Minibinder design against a Sphingomonas methyl-accepting chemotaxis protein

Target, from Sphingomonas sp. HMP6 (possibly a single domain): MAIPANHRANIGRGTMFIAGSLATALVGAPVGIYVATHANTIMIVQQQTLADLQNFENTGAQLDNRVSGMSDALVDGRGVNDARRALRDAVSAHSSAAFALRDDMGGDYPPYATKLRELRNFADKANTPREGVKVFQSLVDLIALRKDAAGRIKLKVAGK

Starting binder, 63 residues: MDDVARQFLRMYFVLRSDDDDDDDDNEEVRQLLIDLFERFLDLTGHNGPEYKYYKQEIDRLRR

This is the structural model for those sequences.
């Protein structure tokens, strides 16, 4: 079959459509890849921060629960060593969550870490309900610091 | 769970029912608990019957 002018024109038109589509994709694709890569990087970083914040909040809630359990044990006069161990584990998990979030917390992290260590120290010593009061005092301070730190992180993620 | 709020009250009444005539230190600790409880309630910001109930308890215990 000879290559008629229409056949060459059709091949050229098909090639020009493909080449035109590729040229548009090559110009649009680099811009689109740059925009998507940049947006994807921002989204991945924000997702990492939000995941770290979620873990910080979850381990914080577990800390609160274990302080409550420690109080139960102190009031009941039984199971104190088991409750202390559970509380110590919750402090450790929450300390790790806070450390993972430390860059996002910024200046909020050092006072938080200090107060968390203080709570652990009081929990290690508490054997009576009266001695448990300092654990509660440390917890209330931590809740205030936690609320402020989480609020600031959420505002940063939202671009405020 | 509001178990932390209940524990403030449980601990308060345990220290009060220790009931010892000798213990200005227990009174000071009970007042600290009431102050901590109020701060806890304000920080947690509960908008419900439980918050009003606990605030009323605090007011009663301070008298």
């Amino acid at each position: 079959m000879a290559i008629p002018a229409n056949h060459r024109a059709n091949i050229g038109r098909g090639t020009m459509f493909i080449a035109g589509s590729l040229a548009t994709a090559l110009v649009g694709a680099p811009v689109g890849i740059y925009v998507a890569t940049h947006a994807n990087t921002i989204m991945i970083v924000q997702q990492q921060t939000l995941a770290d914040l979620q873990n910080f909040e979850n381990t914080g809630a577990q800390l609160d629960n274990r302080v409550s359990g420690m109080s139960d044990a102190l009031v009941d006069g039984r199971g104190v060593n088991d409750a202390r161990r559970a509380l110590r584990d919750a402090v450790s998990a929450h300390s790790s969550a806070a450390f993972a979030l430390r860059d996002d917390m910024g200046g909020d992290y050092p006072p938080y870490a200090t107060k968390l260590r203080e709570l652990r120290n009081f929990a290690d010593k508490a054997n009576t309900p009266r001695e448990g009061v300092k654990v509660f005092q440390s917890l209330v301070d931590l809740i205030a610091l936690r609320k402020d730190a989480a609020g600031r992180i959420k505002l940063k993620v939202a671009g405020k | 769970m509001d178990d932390v709020a209940r524990q403030f009250l449980r601990m308060y009444f345990v220290l009060r029912s220790d009931d010892d005539d000798d213990d200005d230190d227990n009174e000071e600790v009970r007042q600290l608990l009431i102050d901590l409880f109020e701060r806890f309630l304000d920080l947690t910001g509960h908008n419900g019957p439980e918050y009003k109930y606990y605030k009323q308890e605090i007011d009663r215990l301070r008298r």

The site lay on target helices and comprised a largely polar stretch from D64 to D76 and a more hydrophobic one from P129 to K147. Binder helix 1 reached both, while helix 2 ran along the second. Below, residues numbered 64 and above are the target's, and the rest are the binder's. All structures and binding outcomes were computed, not measured.

The starting design served as the current lead. Together, L15E, L33Q and R39Y were expected to weaken the complex greatly. In the lead, L15 lay against target R130, L33 against V133, and R39 touched V140 while forming a salt bridge with D141. The variant could not be placed reliably on the target, perhaps because it gave up two hydrophobic side chains and a charge pair at once.

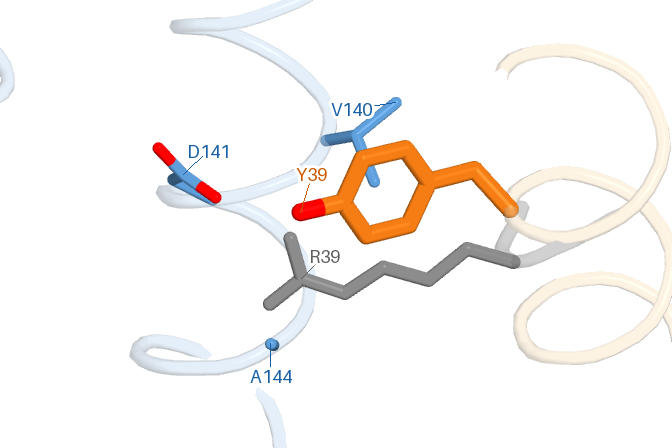
R39Y near target V140, D141 and A144, with the variant laid onto the lead's pose (old side chain gray, new orange, target blue). Dashes in these pictures mark polar contacts in a single prediction; the description keeps to bonds found in a majority of the models.

For V4H, L15Q and V29W, predicted binding was far lower. V4 had rested on target D64, L15 on R130, and V29 on R130 and V133. Again the binder's position was uncertain, so any crowding by the larger rings remained conjecture.

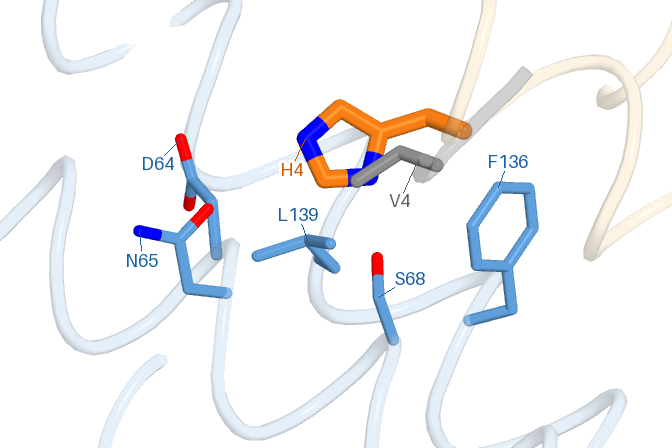
V4H near target D64, N65, S68, F136 and L139.

Swapping in M1I, N26D and L43E gave a much weaker binder in the model. Position 1 stayed off the target, and D26 turned a hydrogen bond with R130 into a salt bridge. E43, on helix 2, kept A144 and the backbone hydrogen bond to K147 but lost I143. A carboxylate probably suited this nonpolar patch poorly.

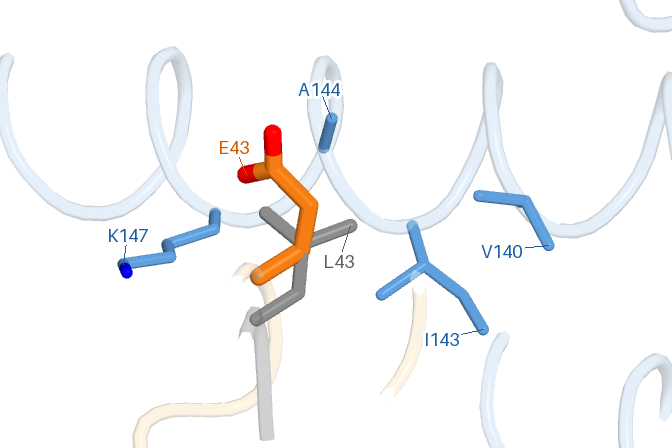
L43E near target V140, I143, A144 and K147.

N26G and L36T left predicted binding about the same, and the lead was kept. Glycine gave up the hydrogen bond to target R130, while threonine still reached Q137 and V140. Neither that bond nor the full leucine seemed essential.

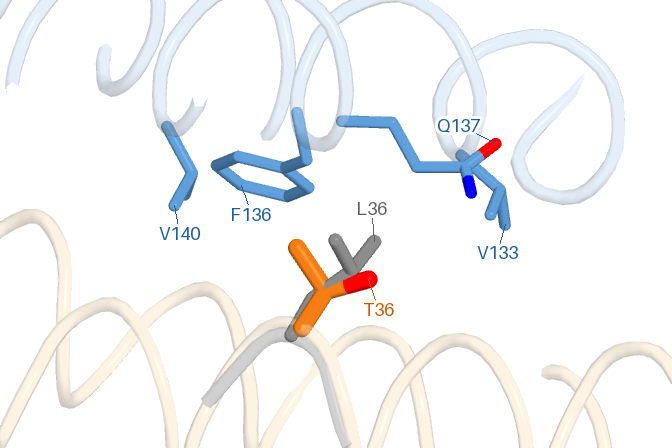
L36T near target V133, F136, Q137 and V140.

D25N, L33K and F40Y were expected to weaken the complex severely. D25 had only grazed target R130, but L33 had covered V133 and F40 had covered I143. None of the replacements held a steady contact, and the binder shifted, plausibly because charge and a hydroxyl had entered its hydrophobic face.

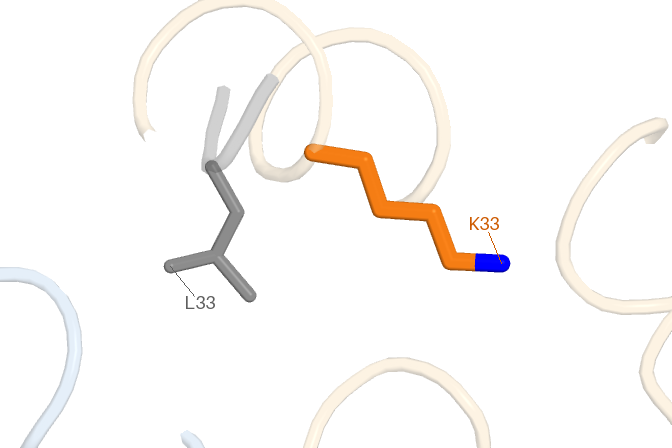
L33K, with the old binder laid onto the new pose and no target residue close enough to draw.

For Q7L, R10V and L43I, computed binding fell sharply. On helix 1, L7 could not make glutamine's hydrogen bonds to target S71 and D72, and V10 kept V75 but lost the salt bridges to D72 and D76. I43 retained leucine's contacts, which pointed to the lost polar pairings as the likelier cause.

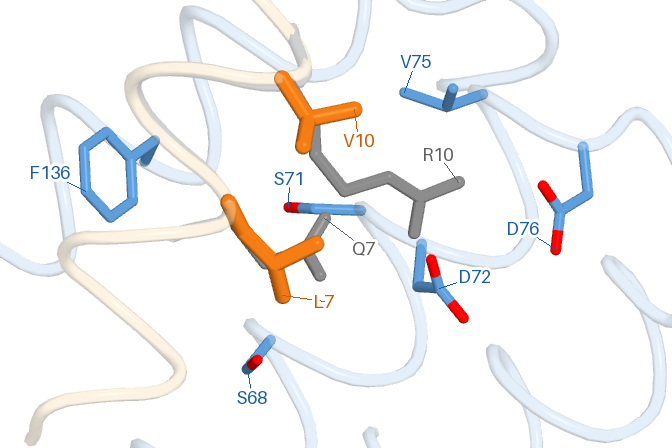
Q7L and R10V near target S68, S71, D72, V75, D76 and F136.

Introducing Q7M and L43F made for a far weaker predicted binder. M7 still lay against target S68 and F136 but made no hydrogen bonds. F43 lost I143, A144 and K147 and only brushed V140, suggesting that the ring fitted badly.

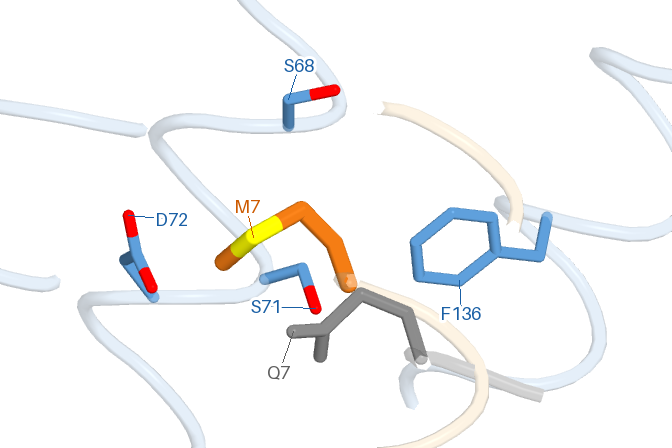
Q7M near target S68, S71, D72 and F136, with the old binder laid onto the new pose.

L36H and R39L left the binder much weaker in the prediction. H36 kept target Q137 and V140, and L39 kept V140, but the salt bridge to D141 was gone. L32 and L33 also came off V133, so helix 2 appeared to lose both a charge pair and hydrophobic packing.

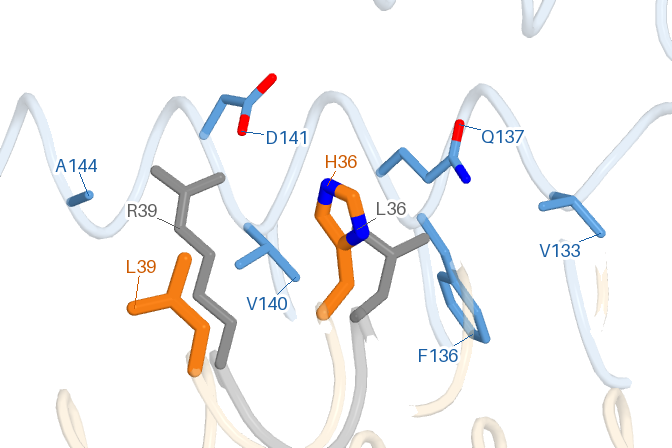
L36H and R39L near target V133, F136, Q137, V140, D141 and A144.

Q7S and M11T were expected to strengthen the complex, and this variant became the current lead. S7 hydrogen-bonded to target S68 and D72, where glutamine had bonded to S71 and D72. T11 kept methionine's contacts with P129 and F136 and added a hydrogen bond to S71. Binder L33 and L36 now reached F136, and T44 reached I143. The shorter hydroxyl side chains may have let both helices settle closer, though neither substitution was tried alone.

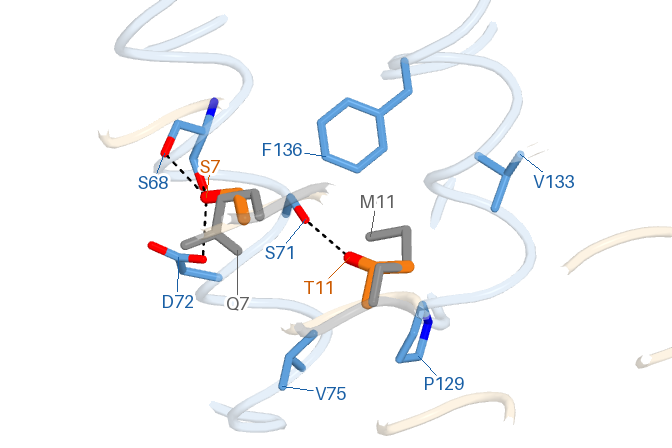
Q7S and M11T near target S68, S71, D72, V75, P129, V133 and F136.

For V4I, L33F and R39K, predicted binding was lower than for the new lead. I4 added target S68 to D64, F33 kept V133 and F136, and K39 preserved the D141 salt bridge. These contacts did not explain the drop, although S7, T11 and V29 each lost some packing.

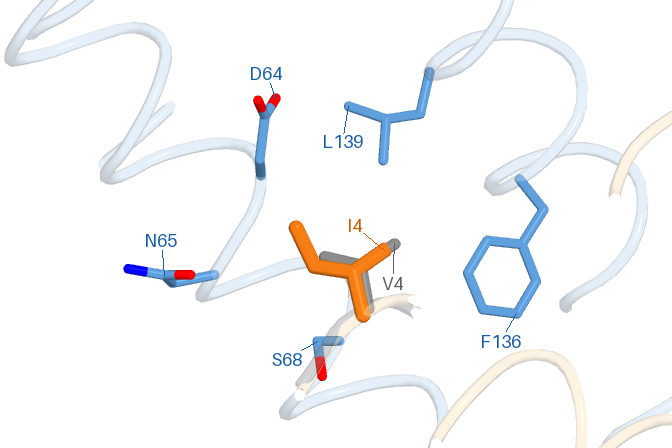
V4I near target D64, N65, S68, F136 and L139.

Swapping in F8L, D25T and N26K gave a weaker modelled binder. L8 still met target F136 and position 25 remained marginal, but K26 lost the hydrogen bond to R130, and T11 left P129 and F136. Since glycine had been tolerated at 26, a positive charge near R130 seemed more suspect than the missing bond.

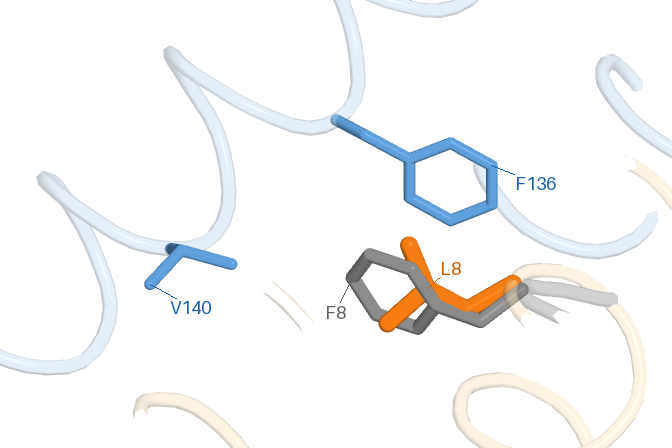
F8L near target F136 and V140.

V4F and F40Y left the binder weaker by prediction. F4 moved from target D64 to F136 and L139, and Y40 stayed on I143, while T44 lost it. The contacts gave no clear reason for the decline.

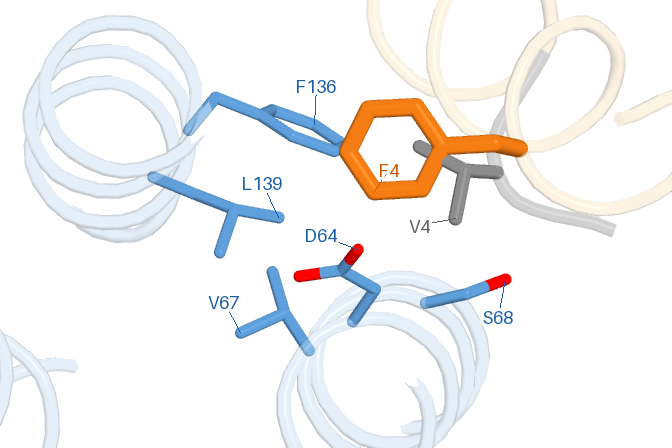
V4F near target D64, V67, S68, F136 and L139.

D3S and L15F were expected to leave the complex essentially unchanged, and were not carried forward. S3 kept the backbone hydrogen bond to target S68 and added a bond to N65. F15 covered P129 and R130 as leucine had, but T11 and V29 lost packing nearby, possibly offsetting any gain.

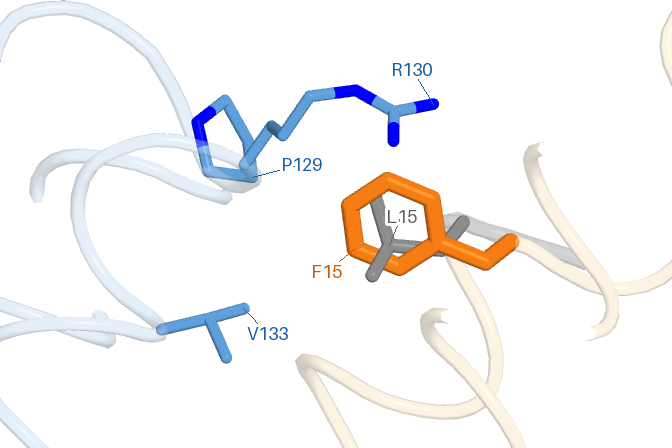
L15F near target P129, R130 and V133.

For V4W, R10W and L36V, computed binding was far lower. W4 left target D64 for L139, V140 and I143, and the shorter V36 lost V140. W10 made no steady contact, forfeiting V75 and both salt bridges. The new hydrophobic contacts apparently could not make up for these losses.

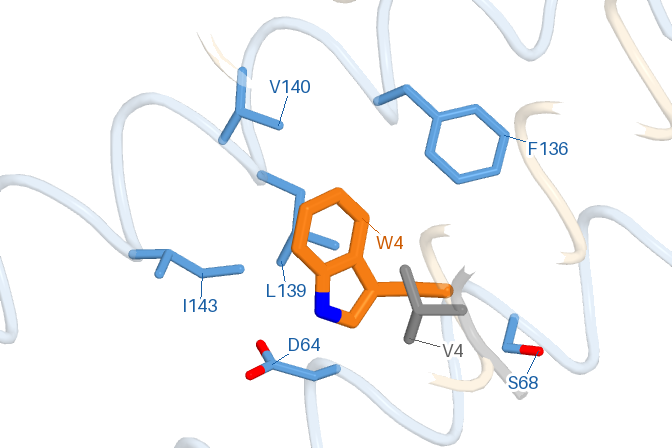
V4W near target D64, S68, F136, L139, V140 and I143.

Swapping in R10K, L32I and L36Q gave a predicted binder of similar strength, so the lead stood. K10 kept target V75 and the D76 salt bridge, while binder R6 took over D72. I32 moved from V133 to Q137, and Q36 retained only Q137. Keeping both aspartates paired may have preserved the interface.

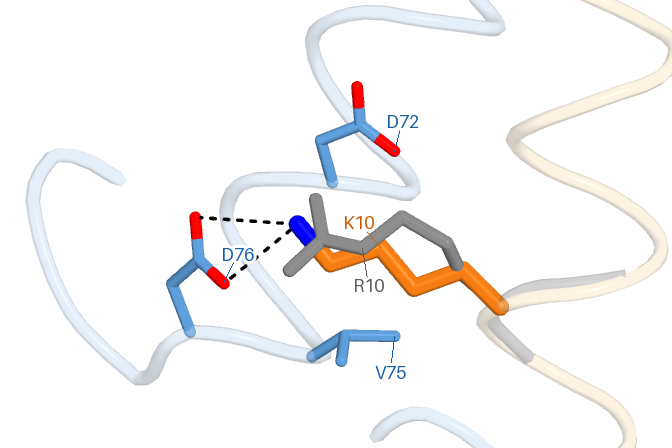
R10K near target D72, V75 and D76.

D25E, L33S and R39F left the binder far weaker in the model. E25, like aspartate, hardly reached target R130. S33 lost V133 and F136, and F39 gained I143 at the cost of the D141 salt bridge. Serine was probably too small and polar to replace that leucine.

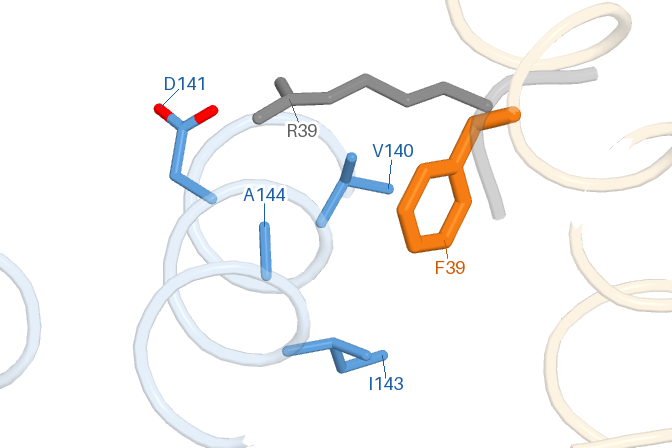
R39F near target V140, D141, I143 and A144.

D25E, R39L and L43F were expected to weaken the complex greatly. Here E25 formed a salt bridge with target R130, but L39 left V140 and D141 for I143 and A144. F43 touched I143 and K147 without leucine's A144 contact or backbone hydrogen bond. The new charge pair seemed insufficient to offset the disruption farther along helix 2.

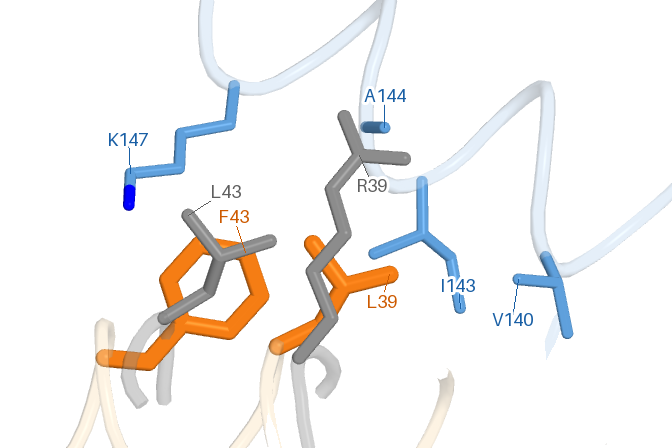
L43F and R39L near target V140, I143, A144 and K147, with the old binder laid onto the new pose.

For D3R, F8Q and V29A, predicted binding was higher, and this variant became the current lead. R3 kept the backbone hydrogen bond to target S68 and also packed against it. Q8 stayed on F136 and gained a hydrogen bond to S71, which phenylalanine could not offer. A29 kept R130 but left V133. Binder V4 and F40 gained F136, while S7 lost F136 and its bonds to D72 and the S68 backbone. Glutamine plausibly suited this boundary between polar and aromatic surface, but the credit belonged to all three substitutions jointly.

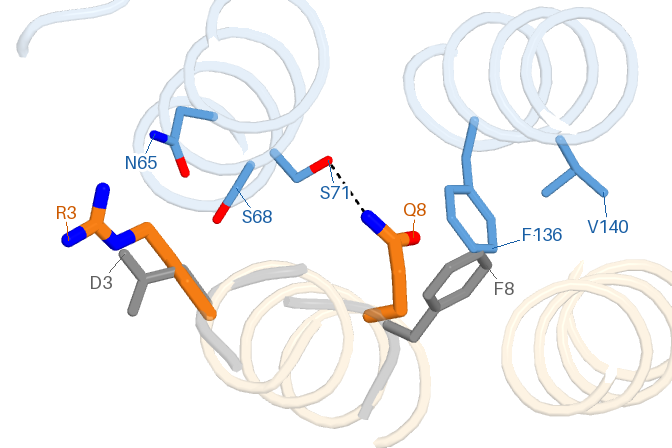
F8Q and D3R near target N65, S68, S71, F136 and V140.

Swapping in R3T and R10G gave a weaker predicted binder. T3 kept only the backbone bond to target S68. G10 scarcely touched V75 and lost the D72 and D76 salt bridges, the likelier cause given the other uncharged replacements there.

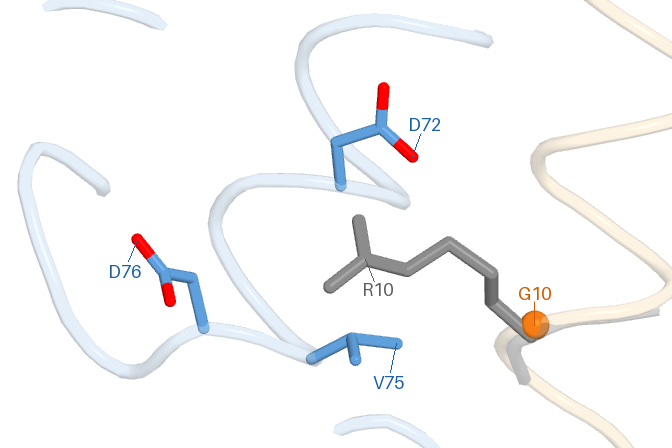
R10G near target D72, V75 and D76.

The best design overall carried D3R, Q7S, F8Q, M11T and V29A. It was predicted to bind better than the start, with a confidently modelled interface.

Final sequence: MDRVARSQLRTYFVLRSDDDDDDDDNEEARQLLIDLFERFLDLTGHNGPEYKYYKQEIDRLRR

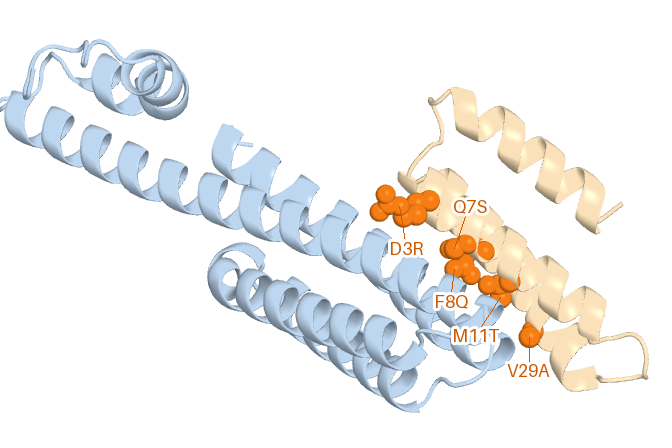
The final complex, with the target pale blue, the binder pale orange and side chains that differ from the start as orange spheres.

Although substitutions were always tested in groups, the predictions favored a consistent pattern. On helix 1, they favored small hydroxyl side chains at 7 and 11 and glutamine at 8, facing target S68, S71, P129 and F136. Position 10 did best with a positive charge for D72 and D76, and position 15 with a hydrophobic side chain over P129 and R130. On helix 2, they favored L33 on V133 and F136, F40 on F136 and I143, L43 on I143 and A144, and R39 paired with D141. Positions 3, 26, 32 and 36 accepted some changes, and alanine sufficed at 29.

The predictions disfavored variants with larger residues at 4, hydrophobic ones at 7, polar ones at 15 or 33, tyrosine at 40, or any tested replacement of L43. Every variant that removed the positive charge at 10 or 39 was predicted to bind less well, even when it gained hydrophobic contacts.